The target was excinuclease ABC subunit C from Rhodohalobacter, possibly a single domain of the protein, and the binder was an antibody Fv.

Target sequence: MKYYLYILQSKVKETYYVGMSNDPDRRLHFHNTDNRKAHTSRYRPWKIAYSHPLESKKEAIAAESKVKSWKSKKMIRLLIEDVINIEDYL

Starting Fv: VH: EVQLVESGGGLVQPGGSLRLSCATSGFILAEYRMSWVRQPPGKALEWLGFIVNYGRTTTTEYSASVKGRFSISRDNSQSILYLQMNTLRAEDSATYYCARYDRLILELAYWGQGTSVTVSS VL: DIVMTQSPSSLAVSAGEKVTMSCKSSQSVLDEELEKNFLAWYQQKPGQSPKLLIYWASTRASGVPDRFTGSGSGTDFTLTINGVQAEDLAVYYCKQSYELPTFGGGTKLELK

Backbone model:
Amino acid sequence: MKYYLYILQSKVKETYYVGMSNDPDRRLHFHNTDNRKAHTSRYRPWKIAYSHPLESKKEAIAAESKVKSWKSKKMIRLLIEDVINIEDYL
Amino acid sequence: EVQLVESGGGLVQPGGSLRLSCATSGFILAEYRMSWVRQPPGKALEWLGFIVNYGRTTTTEYSASVKGRFSISRDNSQSILYLQMNTLRAEDSATYYCARYDRLILELAYWGQGTSVTVSS
Amino acid sequence: DIVMTQSPSSLAVSAGEKVTMSCKSSQSVLDEELEKNFLAWYQQKPGQSPKLLIYWASTRASGVPDRFTGSGSGTDFTLTINGVQAEDLAVYYCKQSYELPTFGGGTKLELK
């Protein structure tokens, strides 16, 4: 079973959501429909801007943590545009 | 109206190859996850794999039963989904369906009528 | 892979009767964040393509009559047809989509 680092991009503001899942479409559905979190509700709708398969759940968790640690929209844009590869930072 | 039409089935020898097509209309193929599902005569449905695009990436996944032998691709400009089947075996004999994922309900809601493949000496 | 086990493999009932069939998964198909079970039921009439009946264990797809009811959670699921009609002659498949999709072996419904 593959696991994915995924990045959602808001269609209404340049803002990103970083996560990991075995099914990014399921997570997209959650963030576009769940009303329990103000951040994701506020910037709806979302789209999947990036997905990168990893060999294990542990690697996907590490990738998610790494990208979140950057706290940088610039670095996220570089991932989305395939200018940098997440595996080089793991 | 969403339409899916499979073609390219037929008789093929064991070890042979065959490419199936799924002509699509009523939606933009590039925007949707598409699956192939097969059904041997008198037997259960078996999901084979999907293709989807996320951003600039194309992602495919396959069932263990066909991984390494089958590949899914598509020509988005022509709205055609493909299943390339290599190293065919008798157990690959089945009706093959293409199906479109409904993003609102996260399930395969649109199915073609199927195309028949027979792998026989 | 998540193994889906359906029972019975076949059954025969009279029109108007209540039918219950079972689907069990080898591990939970509940997504706890979404609070949804990724379990669907499909109907396949003779000579036809599969038709989605139920998704998320208990939600009827558009156009599906009220007599079809899905229930269950986690690993144990049931499809109930309350007042079987002649047009319900079909094979019924459950499918999980929590991981890479797998189908059950099917339950064949026959009318006497």

The site centred on a helical stretch of the target where Pro24, Asp25, Arg26, Arg27, His29 and Phe30 follow the loop residue Asp23. It extended to strand residues Tyr4 and Ile48 to Ser51, the N-terminus, and the regions around Arg36 and Glu81. Binder residues are labelled VH or VL and numbered sequentially along each chain; unlabelled residues belong to the target. All structures, and all judgements of whether a swap strengthened, weakened or maintained binding, came from computation rather than measurement. Each trial was compared with the baseline, the best design up to that point.

## Trial 1: VH Tyr101Phe

VH Tyr101Phe, in CDR-H3, left the ranking essentially unchanged. Phenylalanine lay against Asp25 just as tyrosine had, suggesting that the ring made the contact and the hydroxyl added little. Tyrosine was retained.

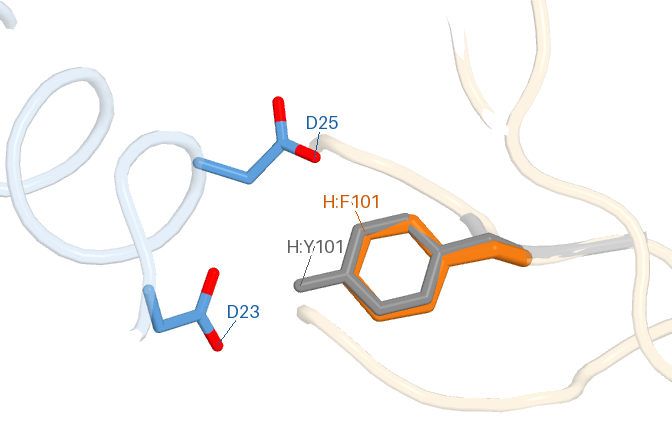
VH Tyr101Phe beside Asp23 and Asp25, with the old side chain in gray, the new one in orange and target residues in blue. In every panel, a dashed line is a polar contact in that particular model; the text goes by what most predictions agree on, which may be fewer bonds.

## Trial 2: VH Gly55Leu

With VH Gly55Leu, in CDR-H2, the modelled interface deteriorated. Glycine had only grazed Ile48 and Ala49, whereas leucine rested against Ala49. The added contact brought no benefit, perhaps because the loop needed glycine's flexibility or small size to approach the strand. The swap was dropped.

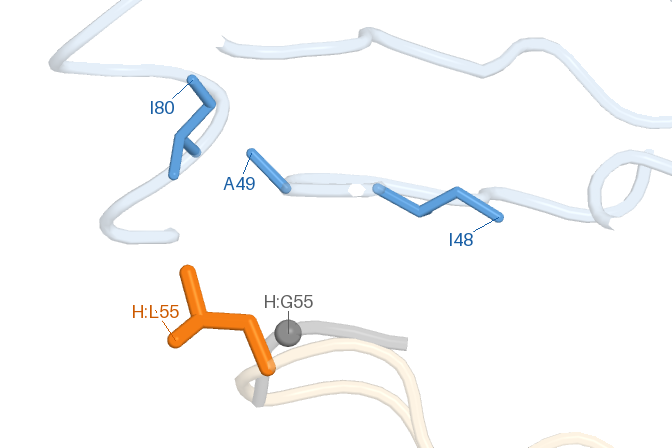
VH Gly55Leu with Ile48, Ala49 and Ile80.

## Trial 3: VH Leu106Arg

The CDR-H3 swap VH Leu106Arg ranked far lower and was discarded. Leucine had nestled against Arg26 and His29, but the arginine variant could not be placed reliably, so its contacts were unknown. A long cationic side chain was plausibly a poor match for a hydrophobic contact beside Arg26.

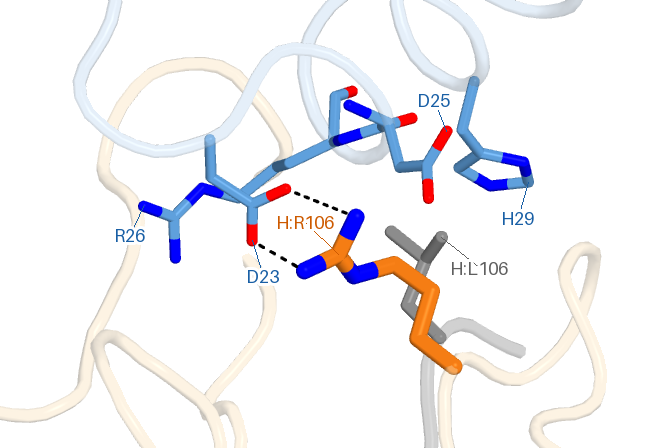
VH Leu106Arg with Asp23, Asp25, Arg26 and His29.

## Trial 4: VH Arg103Gly

VH Arg103Gly, also in CDR-H3, improved the modelled interface and became the baseline. Arginine had only brushed His29, and glycine made no consistent target contact. Around it, VH Leu104 came to rest against His29, VH Leu106 traded His29 for Asp25, and VH Arg56 gained a hydrogen bond to the Ile80 backbone, while VL Tyr98 lost its packing against Arg26. The gain was probably indirect: removing a bulky, little-used positive side chain may have let the loop settle against the helix.

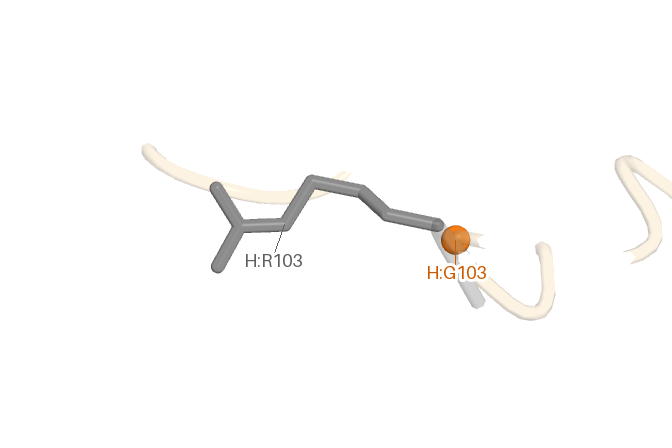
VH Arg103Gly, with no target residue near enough to be drawn.

## Trial 5: VL Leu34Lys

VL Leu34Lys, in CDR-L1, caused a large fall in rank and was rejected. Leucine had lain across Arg26 and Phe30. Lysine kept the Phe30 contact and formed a salt bridge with the target's Asp34, but it left Arg26, and the salt bridge from VL Asp31 to Arg26 also disappeared. A positive charge probably disturbed the pairing of this acidic loop with the target's basic patch.

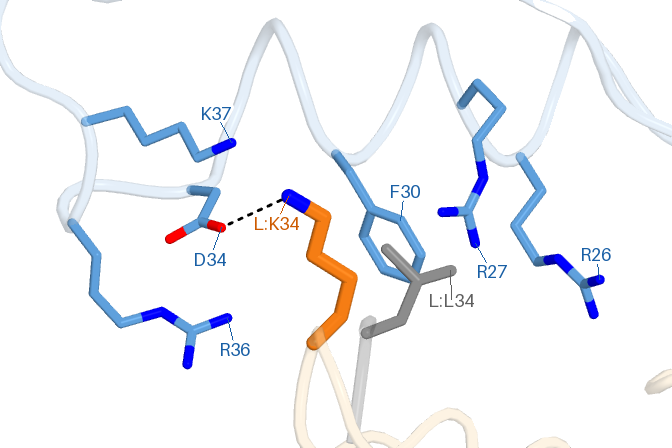
VL Leu34Lys with target residues Arg26, Arg27, Phe30, Asp34, Arg36 and Lys37.

## Trial 6: VH Tyr54Trp

The design carrying VH Tyr54Trp, in CDR-H2, ranked higher and was carried forward. Tryptophan kept all of tyrosine's contacts, with Tyr4, Pro24, Asp25, Ile48 and Ser51, and added a hydrogen bond to Asp25. VH Gly55 gained a backbone-to-backbone hydrogen bond with Ile48, VH Arg33 lay against Asp25, and VH Leu106 returned to His29. Hydrogen bonds from VH Arg56 to Ile80 and from VH Thr60 and VH Glu61 to Lys2 were lost. The indole probably suited this spot by offering both a broad face for packing and an NH donor for the aspartate.

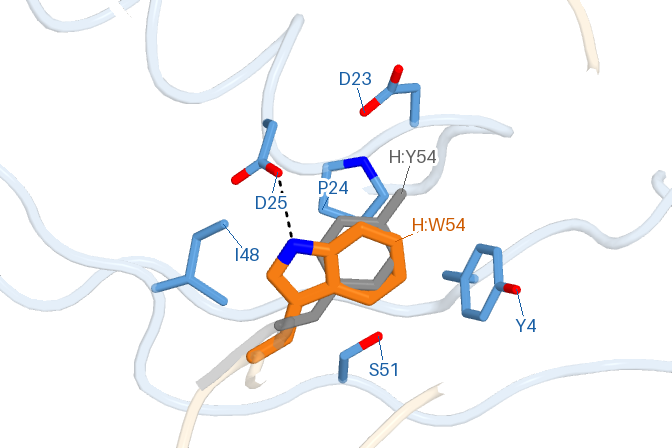
VH Tyr54Trp with Tyr4, Asp23, Pro24, Asp25, Ile48 and Ser51.

## Trial 7: VL Glu33Gln

The ranking held steady after VL Glu33Gln, in CDR-L1. Glutamate had formed a salt bridge with Arg27, a contact with Phe30 and a backbone hydrogen bond to Arg36. Glutamine lost the Arg36 bond but stayed against Phe30, and both hydrogen-bonded to and leaned on Arg27. A neutral polar partner therefore seemed sufficient here. The baseline kept glutamate.

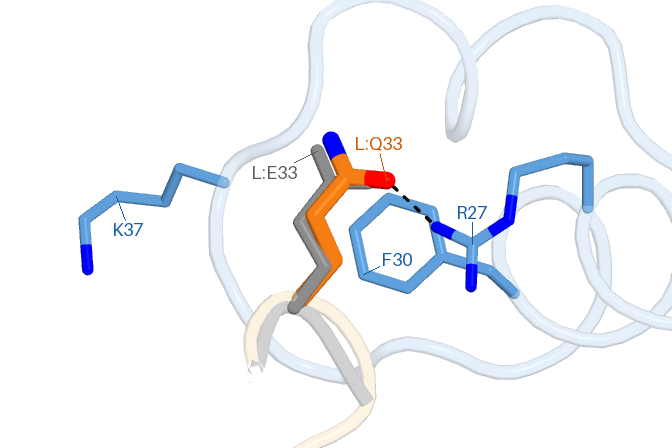
VL Glu33Gln with Arg27, Phe30 and Lys37.

## Trial 8: VL Leu34Gly

VL Leu34Gly ranked about level with the baseline and was not adopted. Leucine's contacts with Arg26 and Phe30 vanished, as did the packing and salt bridge between VL Asp31 and Arg26. The contacts did not explain why these losses cost so little. They did suggest that lysine had been penalized for what it introduced, since the same salt bridge was lost in both variants.

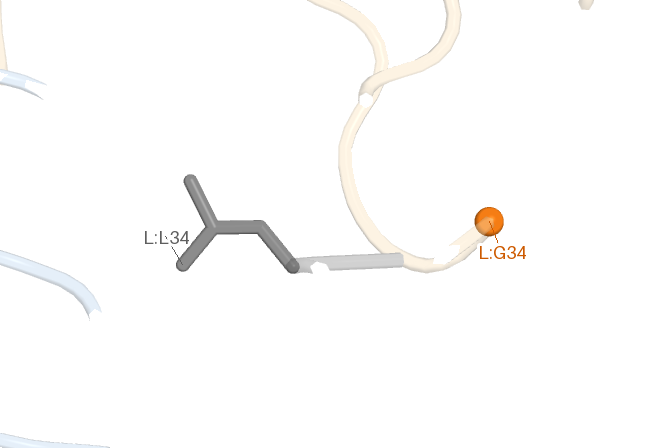
VL Leu34Gly, with the old binder superimposed on the new pose and no target residue near enough to be drawn.

## Trial 9: VH Arg56Leu

VH Arg56Leu, in CDR-H2, made no appreciable difference to the ranking. Arginine had rested against Glu81 and hydrogen-bonded to its backbone; leucine preserved only the packing. The charge and hydrogen bond at this edge of the site appeared dispensable, although arginine stayed in the baseline.

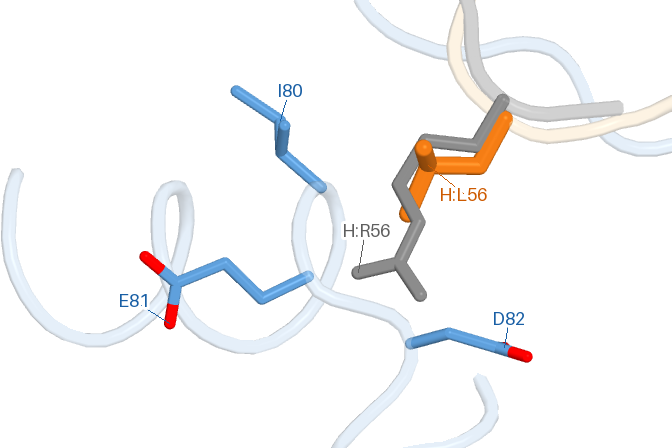
VH Arg56Leu with Ile80, Glu81 and Asp82.

## Trial 10: VH Tyr101Ala

The modelled interface deteriorated with VH Tyr101Ala, which was set aside. In this baseline tyrosine made only glancing contact with Asp23 and Asp25, and alanine made no lasting contact. However, VH Arg33 also lost its packing against Asp25, and VL Asp31 and VL Tyr98 lost theirs against Arg26. Given that phenylalanine had been tolerated, the ring may have served to support neighbouring binder residues.

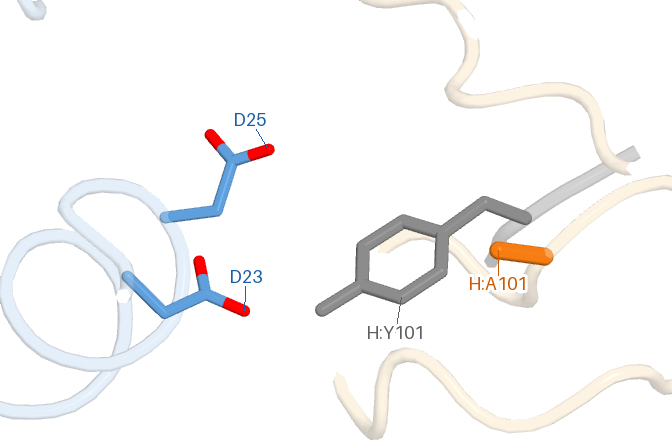
VH Tyr101Ala with Asp23 and Asp25.

## Trial 11: VL Phe38Met

VL Phe38Met, in CDR-L1, ranked higher and gave a new baseline. Methionine lay against Arg26, as phenylalanine had. VH Gly103 gained a backbone hydrogen bond to His29, while VL Tyr98 ceased to pack against Arg26. A flexible hydrophobic chain may have fitted around the arginine better than a rigid ring, though the contacts alone did not establish this.

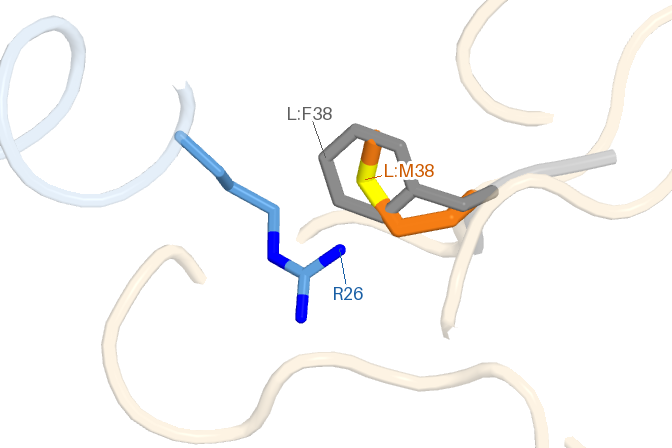
VL Phe38Met with Arg26.

## Trial 12: VH Leu106Val

A lower rank followed VH Leu106Val, and leucine was kept. Valine touched Asp25 instead of Arg26 and His29. The backbone hydrogen bond to His29 passed from VH Gly103 to VH Leu104, and VH Glu61 gained a salt bridge with Lys2. Although still hydrophobic, the shorter, beta-branched side chain apparently could not reach leucine's partners.

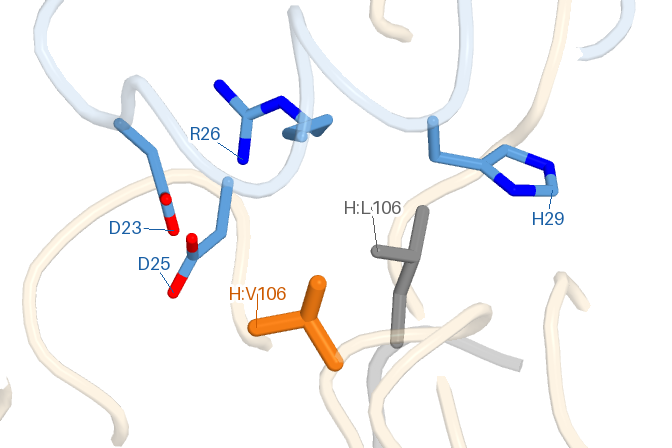
VH Leu106Val with Asp23, Asp25, Arg26 and His29.

## Trial 13: VH Leu104Glu

VH Leu104Glu, in CDR-H3, left the modelled interface comparable to the baseline and was not taken up. Both side chains merely skimmed His29. The position was probably exposed enough to accept a negative charge without profiting from it.

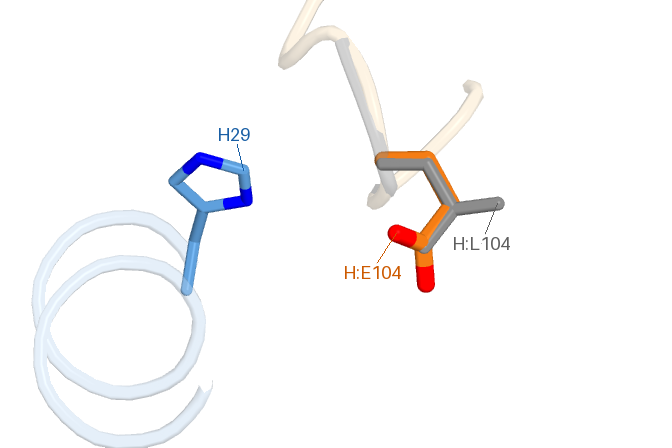
VH Leu104Glu with His29.

## Trial 14: VL Leu34Arg

With VL Leu34Arg the design ranked far lower and was abandoned. Arginine retained leucine's contacts with Arg26 and Phe30 but not with His29. VL Asp31 lost its salt bridge to Arg27 and VH Arg33 its packing against Asp25, while new contacts from VH Glu61 to Lys2 and VH Leu106 to Asp25 did not compensate. Since lysine had also fared badly and glycine had not, repulsion from the target's arginines was the likeliest cause.

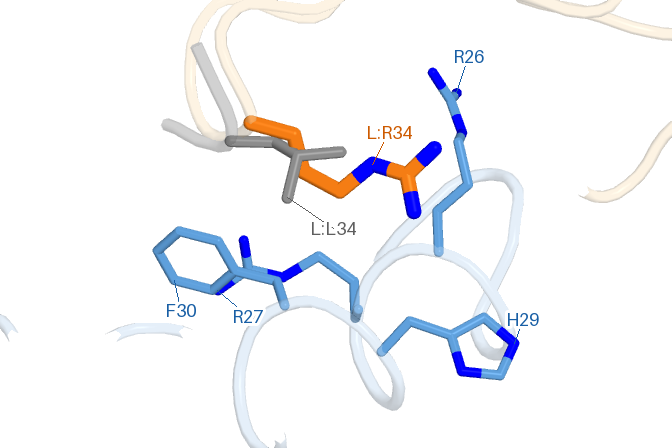
VL Leu34Arg with Arg26, Arg27, His29 and Phe30.

## Trial 15: VH Leu106Lys

The modelled interface deteriorated sharply with VH Leu106Lys, and the baseline stood. Lysine gave up Arg26 and His29 to lie against Asp25, without forming a salt bridge. As with valine, the backbone hydrogen bond to His29 shifted from VH Gly103 to VH Leu104. The larger penalty suggested that charge added to the cost of losing leucine's fit.

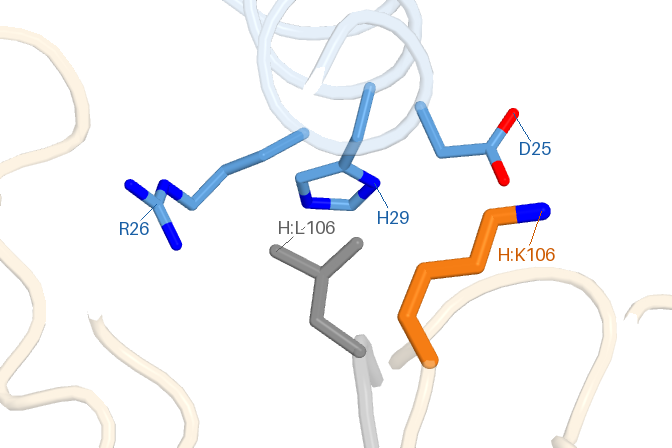
VH Leu106Lys with Asp25, Arg26 and His29.

## Trial 16: VH Leu106Asp

VH Leu106Asp ranked far below the baseline and was not kept. In place of leucine's packing against Arg26 and His29, aspartate formed a salt bridge with Arg26 but sat close to the like-charged Asp23. VL Leu34 and VL Trp56 both lost contact with His29, while VH Glu61 gained a salt bridge with Lys2. With acidic and basic target residues so close together, a charge of either sign probably met an unfavourable neighbour.

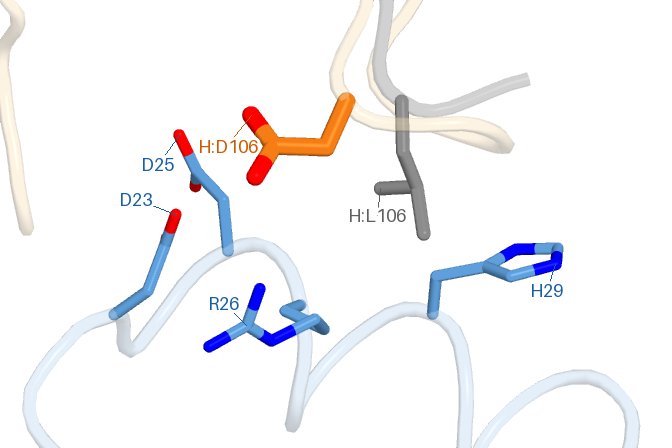
VH Leu106Asp with Asp23, Asp25, Arg26 and His29.

## Final design

The best design combined VH Tyr54Trp/Arg103Gly with VL Phe38Met. It ranked far higher than the starting Fv, and its interface was predicted with confidence.

Final Fv: VH: EVQLVESGGGLVQPGGSLRLSCATSGFILAEYRMSWVRQPPGKALEWLGFIVNWGRTTTTEYSASVKGRFSISRDNSQSILYLQMNTLRAEDSATYYCARYDGLILELAYWGQGTSVTVSS VL: DIVMTQSPSSLAVSAGEKVTMSCKSSQSVLDEELEKNMLAWYQQKPGQSPKLLIYWASTRASGVPDRFTGSGSGTDFTLTINGVQAEDLAVYYCKQSYELPTFGGGTKLELK

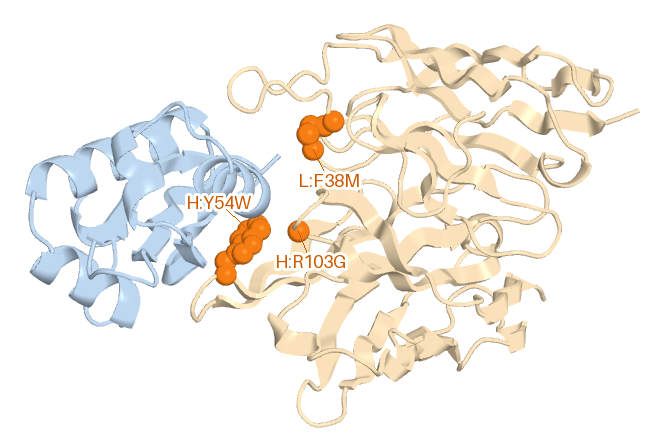
The final complex, with the target in pale blue, the binder in pale orange and side chains that differ from the start as orange spheres.

The predictions favoured close, uncharged packing against the target's helix, surrounded by complementary charges. Tryptophan at VH 54 covered the surface between Pro24 and the strands while hydrogen-bonding to Asp25. Leucine at VH 106 met Arg26 and His29 and outranked every replacement tried, and methionine at VL 38 was preferred to phenylalanine against Arg26. Glycine was favoured at VH 55 and VH 103, whose backbones bonded to Ile48 and His29, respectively, and an aromatic ring was favoured at VH 101.

In the final model, VH Arg33 paired with Asp23 and Asp25, while VL Asp31, VL Glu33 and VL Glu35 engaged the basic patch of Arg26, Arg27, Arg36 and Lys37. Of these binder residues only VL Glu33 was varied, and it tolerated glutamine; VH 56 and VH 104 also accepted the swaps tried. The predictions argued against positive charge at VL 34, either charge or a shorter side chain at VH 106, added bulk at VH 55, and removal of the ring at VH 101.